The target is a bacterial muconolactone isomerase domain-containing protein.

Target sequence: MILLGISKYPMQSAKEVAKRVMEIPRLPDNIKGKGNYAYTTKEGSVGLVIYEFDSSKADEAIEQINGAYWRFYDVPGLSYELIHCSKARDAAKRFLELS

Starting binder: SEEEREEFERRAERIIRRVEEIIEEARESEDLRPAADELEFRLDGLENALAVLLSTGADKGELRRLAAALEALADEAEEIFS

Backbone model:
């Protein structure tokens, strides 16, 4: 199961985000970090993290990931969302089966 | 000081290169590839933090904490071959 974490925050908060990133504990063994990307625009910074975990433990994994984002709850202007994603191959296969 | 900042940058770059080399070597093994992927995930986060702290004028304490995080990651990377 794939979960995409998207965070957005203004430039004034980038240093505080960086400091908190250094304090994040190691991901639990049941969660794999598959991608950790960031980019910056004139309007602010965007963080993109890709997580993978066993679907049989999805509720626990999602709770743990959401808890990691709660470490940033009081960073000024920061917002985040967690999006369930399928691999494009699996999404296309499912579409063909439904047609 | 500027000299201390430059020495920190050189130290951080050396640690990052060491971890990157370990990651590349580990990826040649199917057994170690998951560990290499985890190390890369964590290194990406610390490299972003480095870029932000350098661009925002981090103080000595902030730089020391980042160096410690990088060294800990490097130590963990070395352990995957032990």

All structures and binding outcomes here are predicted by computation, and none is measured in an experiment.

## Candidate 1

Q: What does arginine in place of the binder's Lys60 do?

A: Predicted binding is about the same, so the starting design remains the reference, the best so far and the basis for the next edit. Both side chains are positive, and neither keeps contact with the target from this spot in helix 3.

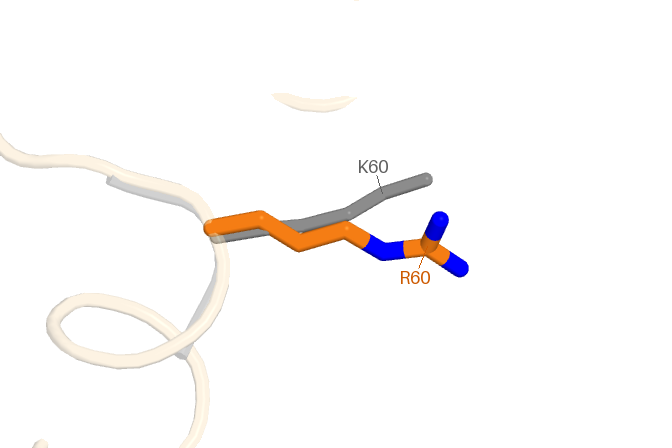
Arginine in place of Lys60, with no target residue near enough to draw; close-ups show old side chains in gray, new ones in orange and target residues in blue. Only one of the repeated predictions is pictured each time, with dashes for its possible hydrogen bonds; a bond that most other predictions lack is treated as absent in the text.

## Candidate 2

Q: What about leucine in place of both Asp44 and Asn48, tyrosine in place of Leu46 and valine in place of Leu53?

A: This candidate underperforms badly in silico and is dropped. In the reference's helix 2, Leu53 rests against target Lys15, Ala18 and Met22, and Asp44 against target Asn36, while the other two only graze the target. The edited binder cannot be placed reliably, and no single edit can be blamed.

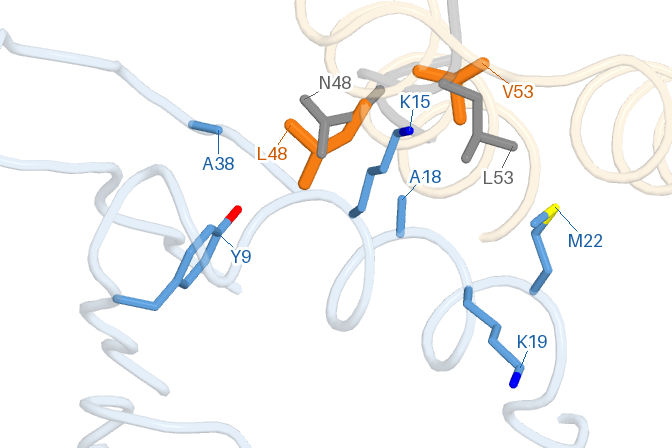
Valine in place of Leu53 and leucine in place of Asn48, with target Lys15, Ala18, Met22 and Ala38.

## Candidate 3

Q: How does leucine in place of Arg65 fare?

A: It ties with the reference in silico and is not kept. The helix 3 arginine brushes target Lys19 and Met22, whereas leucine settles against Met22. That nonpolar contact brings no clear gain.

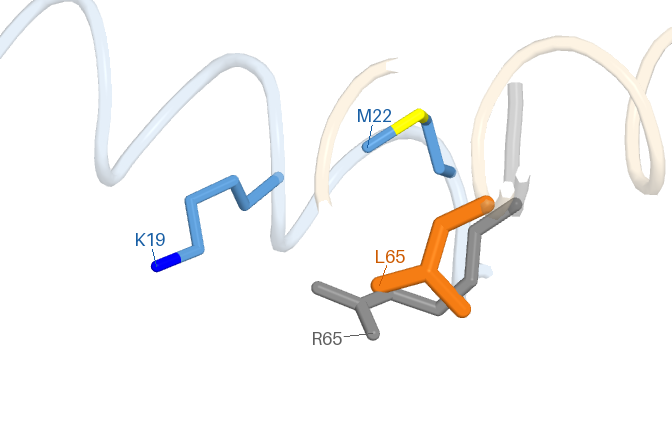
Leucine in place of Arg65, with target Lys19 and Met22.

## Candidate 4

Q: What follows from asparagine in place of Phe41, isoleucine in place of both Ala49 and Val52, and lysine in place of Gly57?

A: The set is predicted to diminish binding and is discarded. In the reference, Phe41 lies against target Leu27, Gly33, Gly35, Asn36 and Val49, with a backbone hydrogen bond to Asn36. Binder Ala49 and Val52 meet target Ala18, and Gly57 skims target Lys15. Losing the broad aromatic ring is a plausible cause, but the edits are not separated and the new complex is too uncertain to interpret.

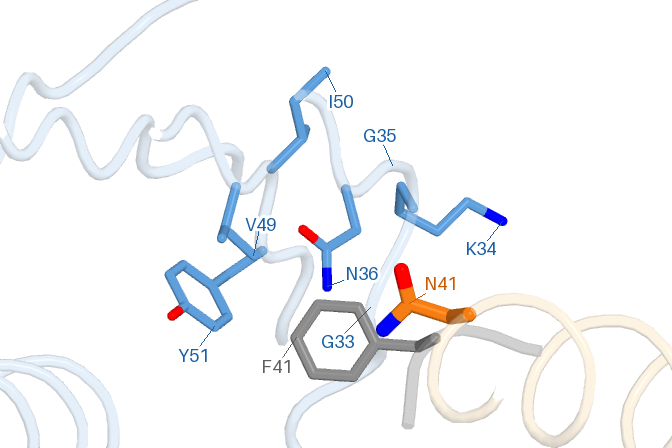
Asparagine in place of Phe41, with target Gly33, Gly35, Asn36 and Val49.

## Candidate 5

Q: What is the effect of serine in place of Glu38?

A: Little change in binding is expected, and the reference stands. This helix 2 glutamate only just reaches target Arg26 and Leu27, and serine makes no lasting contact, so those light touches seem dispensable.

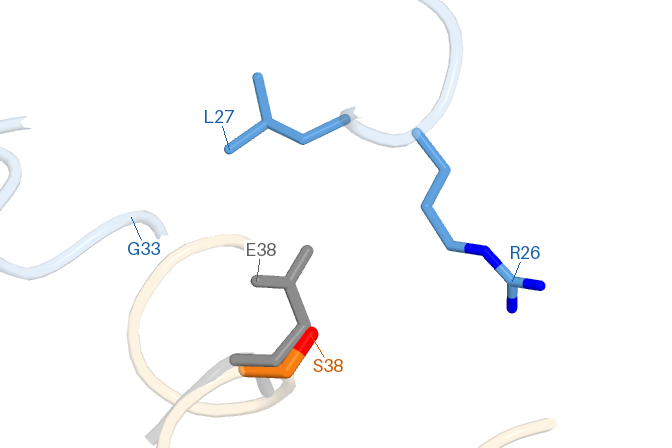
Serine in place of Glu38, with target Arg26, Leu27 and Gly33.

## Candidate 6

Q: What happens with methionine in place of Ala58?

A: The edit is expected to hurt binding, so alanine stays. It sits in a binder loop, lightly touching target Lys15, while methionine finds no steady partner. The loop may prefer a small residue, though the contacts explain little.

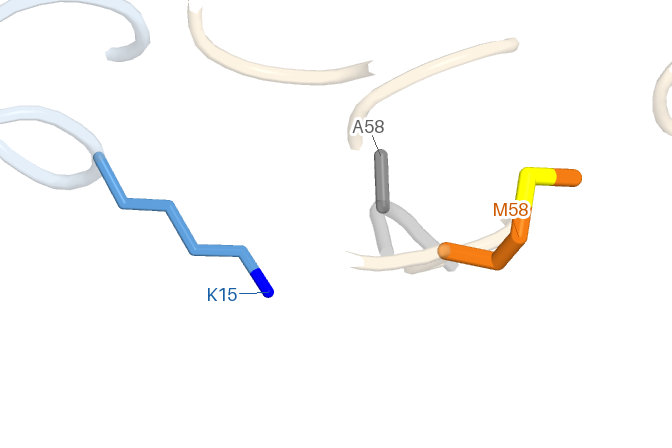
Methionine in place of Ala58, with target Lys15.

## Candidate 7

Q: How do tyrosine in place of Asn48 and leucine in place of Ala49 fare together?

A: The candidate is predicted to bind worse and is set aside. Tyr48 hydrogen-bonds to target Tyr9 and leans on Ala38, Leu49 reaches target Val21 as well as Ala18, and binder Glu38 gains a salt bridge to target Arg26. However, binder Phe41 loses its backbone hydrogen bond to target Asn36, and binder Leu53 leaves target Lys15. The bulkier pair may shift helix 2, trading established contacts for less useful ones.

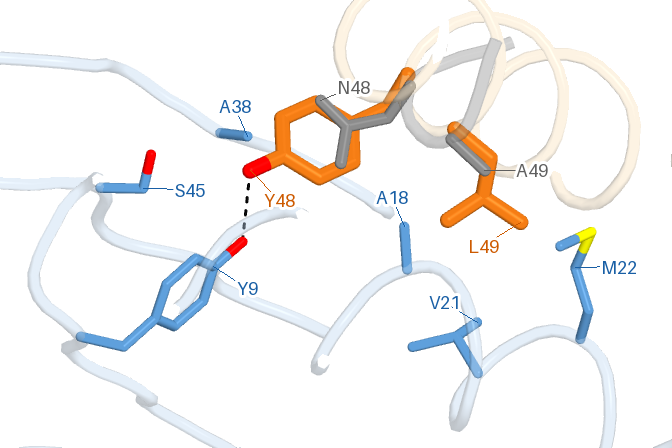
Tyrosine in place of Asn48 and leucine in place of Ala49, with target Tyr9, Ala18, Val21 and Ala38.

## Candidate 8

Q: What does alanine in place of Ser55 do?

A: It leaves predicted binding essentially level, and the reference is unchanged. Alanine generally suits a helix better than serine, but neither engages the target from this part of helix 2.

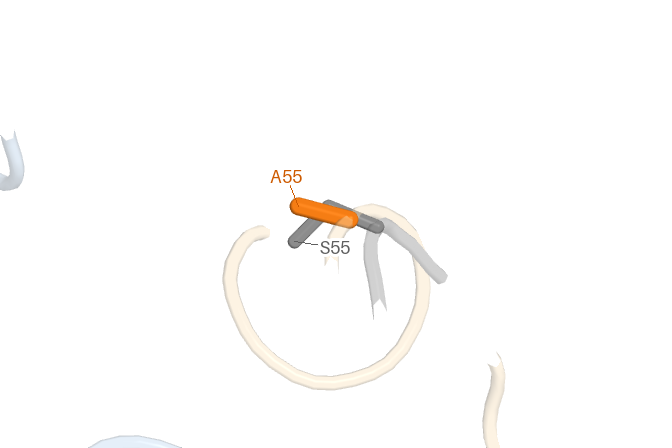
Alanine in place of Ser55, with no target residue in drawing range.

## Candidate 9

Q: What about glutamine in place of Val52?

A: The candidate roughly matches the reference in silico and is not adopted. Valine covers target Ala14 and Ala18. The polar glutamine keeps only Ala14, and binder Leu53 loses target Met22. The contacts do not explain why these losses are tolerated.

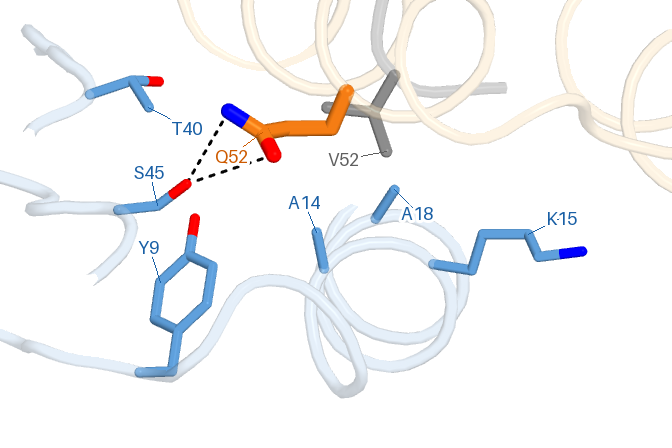
Glutamine in place of Val52, with target Ala14, Lys15 and Ala18.

## Candidate 10

Q: What follows from glutamate in place of Asp44 and methionine in place of Glu76?

A: The pair underperforms in silico and is dropped. In the reference, Asp44 meets target Asn36, and Glu76 in helix 3 forms a salt bridge with target Arg26. Uncharged methionine cannot keep that bridge, and the longer glutamate may fit less well. With no dependable model of the new complex, either could be responsible.

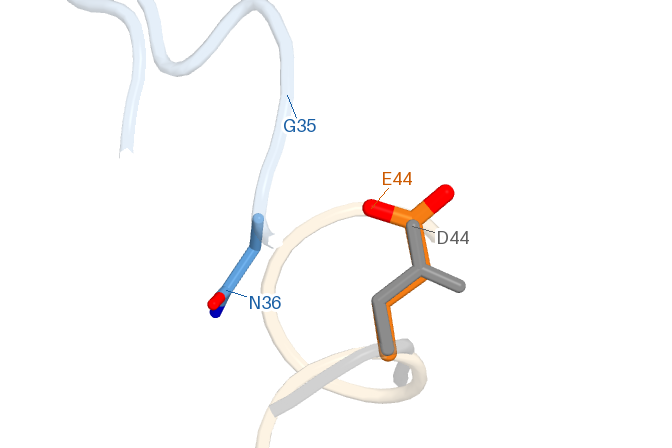
Glutamate in place of Asp44, with target Gly35 and Asn36.

## Candidate 11

Q: How does valine in place of Glu38 fare?

A: It is predicted to diminish binding sharply and is rejected. The binder no longer has a clear placement on the target. Since serine is tolerated here, losing glutamate's charge or faint contacts is an unlikely cause. Valine branches next to the backbone, which may sit poorly in helix 2.

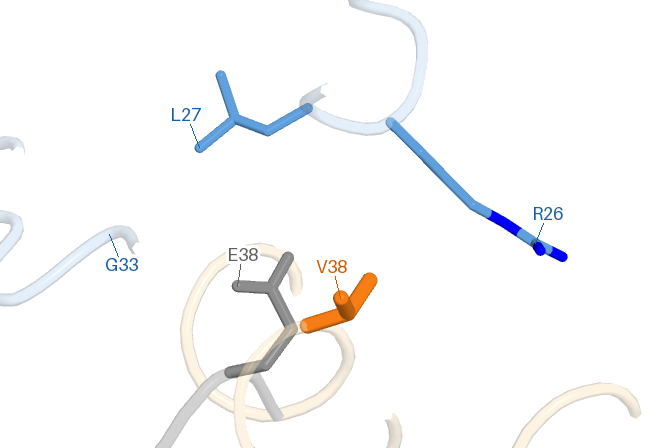
Valine in place of Glu38, with target Arg26, Leu27 and Gly33.

## Candidate 12

Q: What is the effect of glutamine in place of Asn48?

A: It is expected neither to help nor to hurt, so asparagine stays. Both amides merely graze target Ala38, and the extra length finds no new partner.

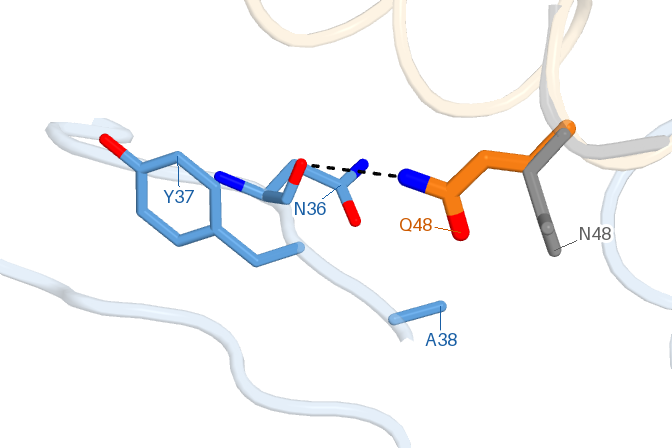
Glutamine in place of Asn48, with target Asn36, Tyr37 and Ala38.

## Candidate 13

Q: What happens with lysine in place of Leu50 and alanine in place of Ser55?

A: This candidate outperforms the reference in silico and replaces it, carrying both edits forward. Ala55 alone makes no difference in candidate 8, which points to Lys50 or the combination. Neither helix 2 position holds a target contact before or after, so any explanation is indirect: lysine may suit solvent exposure better than leucine.

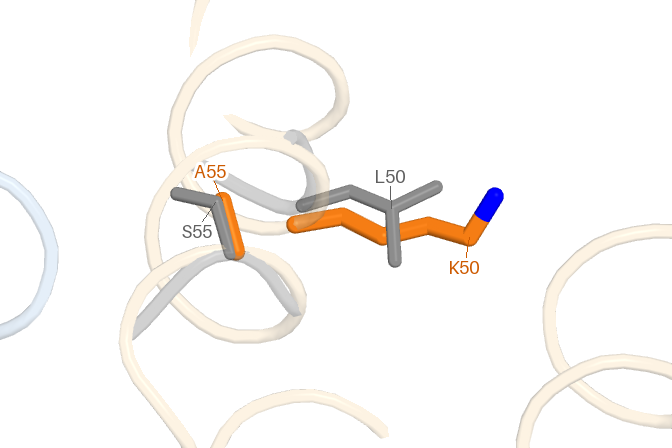
Lysine in place of Leu50 and alanine in place of Ser55, with no target residue near enough to show.

## Candidate 14

Q: What does asparagine in place of Gly57 do?

A: Predicted binding hardly moves, and the reference holds. The loop glycine has a backbone hydrogen bond to target Lys15. Asparagine only brushes that lysine, but binder Thr56 gains a backbone bond to it, perhaps compensating.

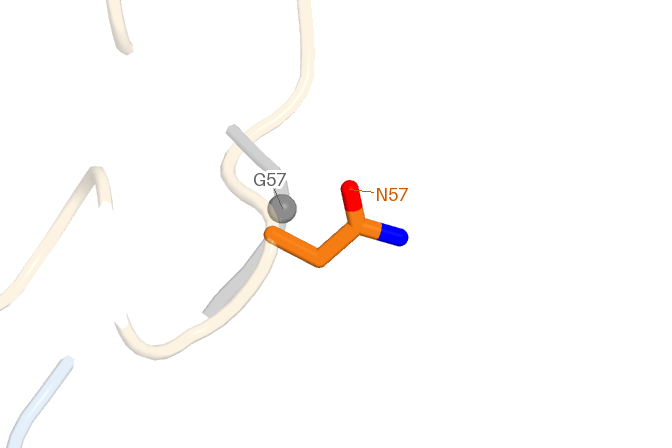
Asparagine in place of Gly57, with no target residue drawn.

## Candidate 15

Q: What about methionine in place of Leu66?

A: The edit is predicted to boost binding and joins the reference. Both side chains reach from helix 3 to target Met22. With methionine, binder Ala49 also meets target Val21, while binder Asp44 slips off target Asn36. The flexible, unbranched chain may let the binder settle better on this nonpolar patch.

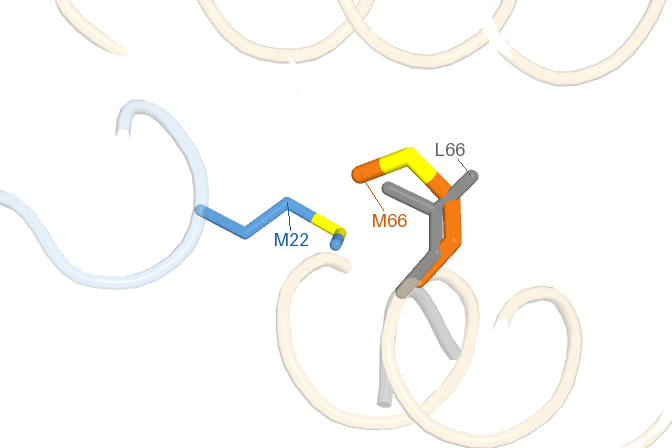
Methionine in place of Leu66, with target Met22.

## Candidate 16

Q: How does leucine in place of Phe81 fare?

A: The result is a draw in silico, and phenylalanine is retained. Neither hydrophobic residue maintains contact with the target from the end of helix 3.

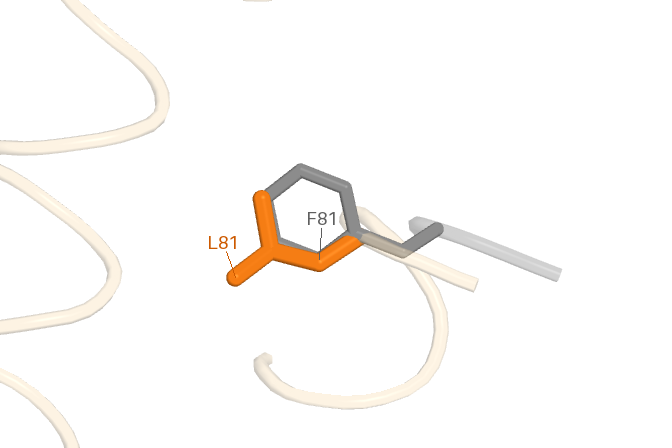
Leucine in place of Phe81, with no target residue in drawing range.

## Candidate 17

Q: What follows from valine in place of Ala58 and phenylalanine in place of Met66?

A: The candidate is predicted to bind far worse and is discarded. Val58 still skims target Lys15 and Phe66 still meets target Met22, but binder Leu53 loses its contact with that lysine. A rigid ring may fit poorly at 66, yet enlarging position 58 is also unfavorable in candidate 6, so either edit may contribute.

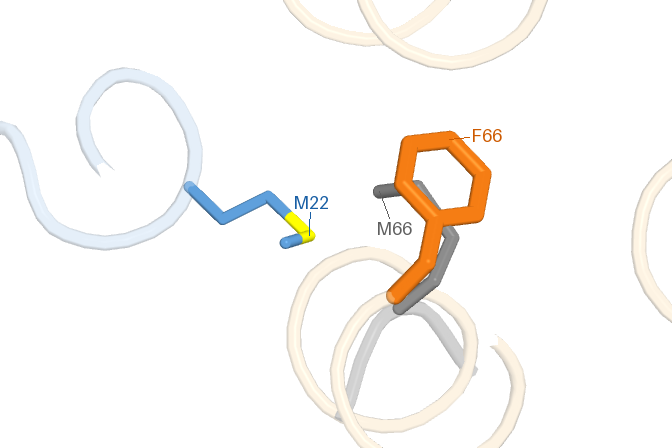
Phenylalanine in place of Met66, with target Met22.

## Candidate 18

Q: What is the effect of glutamine in place of Gly45?

A: It is expected to help binding, and this candidate becomes the reference. Glycine scarcely reaches target Val21 and Asn36. Glutamine lies against Asn36, and binder Asp44 regains its contact there. The new side chain may fill a gap, and may also steady helix 2 better than flexible glycine.

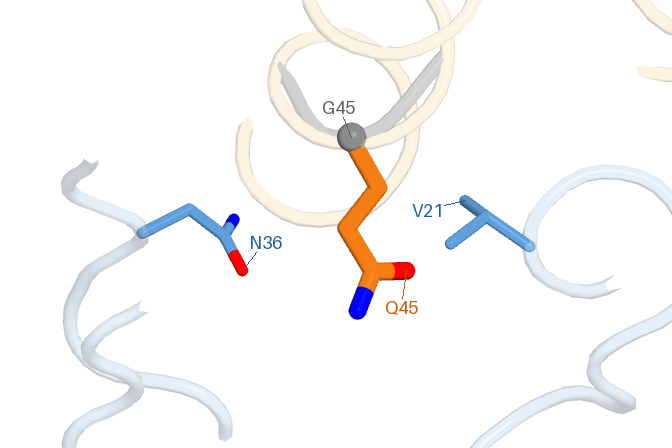
Glutamine in place of Gly45, with target Val21 and Asn36.

## Candidate 19

Q: What happens with alanine in place of both Phe8 and Glu38, glycine in place of Asn48 and asparagine in place of Gly57?

A: The candidate is predicted to bind better, and all four edits are kept. Position 8 in helix 1 stays off the interface, Ala38 just grazes target Arg26, Gly48 gives up a faint contact with target Ala38, and Asn57 preserves the backbone hydrogen bond to target Lys15. Elsewhere, binder Arg42 now hydrogen-bonds to the backbone of target Val21 and Ile24, and binder Asp44 exchanges packing for a hydrogen bond with target Asn36. Smaller side chains may let helix 2 seat differently, but no single edit can be credited.

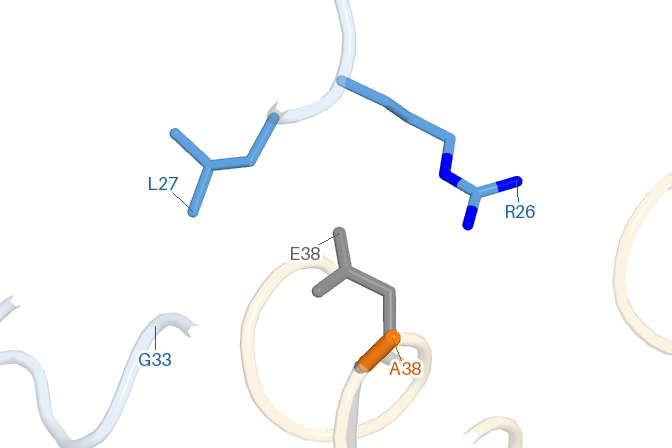
Alanine in place of Glu38, with target Arg26, Leu27 and Gly33.

## The resulting design

Candidate 19 is the best overall and far outperforms the starting binder in silico. It carries the edits to Ala8, Ala38, Gln45, Gly48, Lys50, Ala55, Asn57 and Met66.

Final binder: SEEEREEAERRAERIIRRVEEIIEEARESEDLRPAADALEFRLDQLEGAKAVLLATNADKGELRRMAAALEALADEAEEIFS

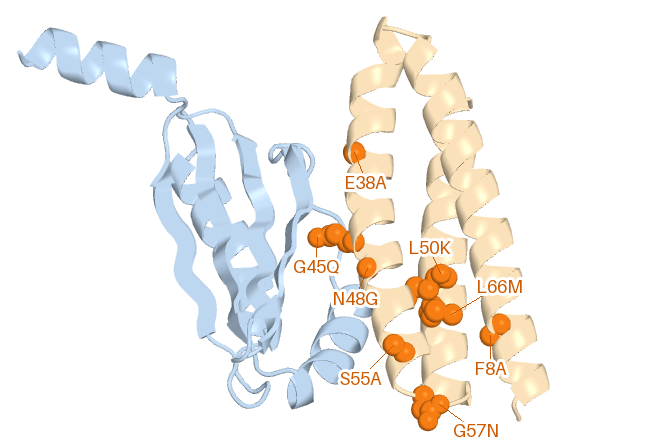
The whole final complex, with the target pale blue, the binder pale orange and side chains that differ from the start as orange spheres.

## What the target wants

The predictions favor nonpolar cover for the target helix bearing Ala14, Ala18, Val21 and Met22. Binder Leu46, Ala49, Val52, Leu53, Met66 and Ala69 supply it, with methionine preferred over leucine at 66 and glutamine tolerated at 52. A second patch, around target Leu27, Gly33, Gly35 and Val49, takes the aromatic ring of binder Phe41.

Around these patches, the favored design pairs acids with the target's bases: binder Glu62 with Lys15 and Lys19, and binder Glu76 with Arg26. Hydrogen bonds link binder Arg42 to the target backbone, binder Phe41 and Asp44 to target Asn36, and binder Thr56 and Asn57 to target Lys15. Glutamine at 45 and lysine at 50 (alongside Ala55) are also favored, though neither is among the final design's main contacts.

The predictions argue against valine at binder position 38 and methionine at 58. Less certainly, because the edits come in groups, they discourage bulk at both 48 and 49, an aromatic ring at 66, and replacing Phe41, Leu53 or Glu76. Added contacts alone do not ensure better predicted binding, especially when established ones are lost in exchange.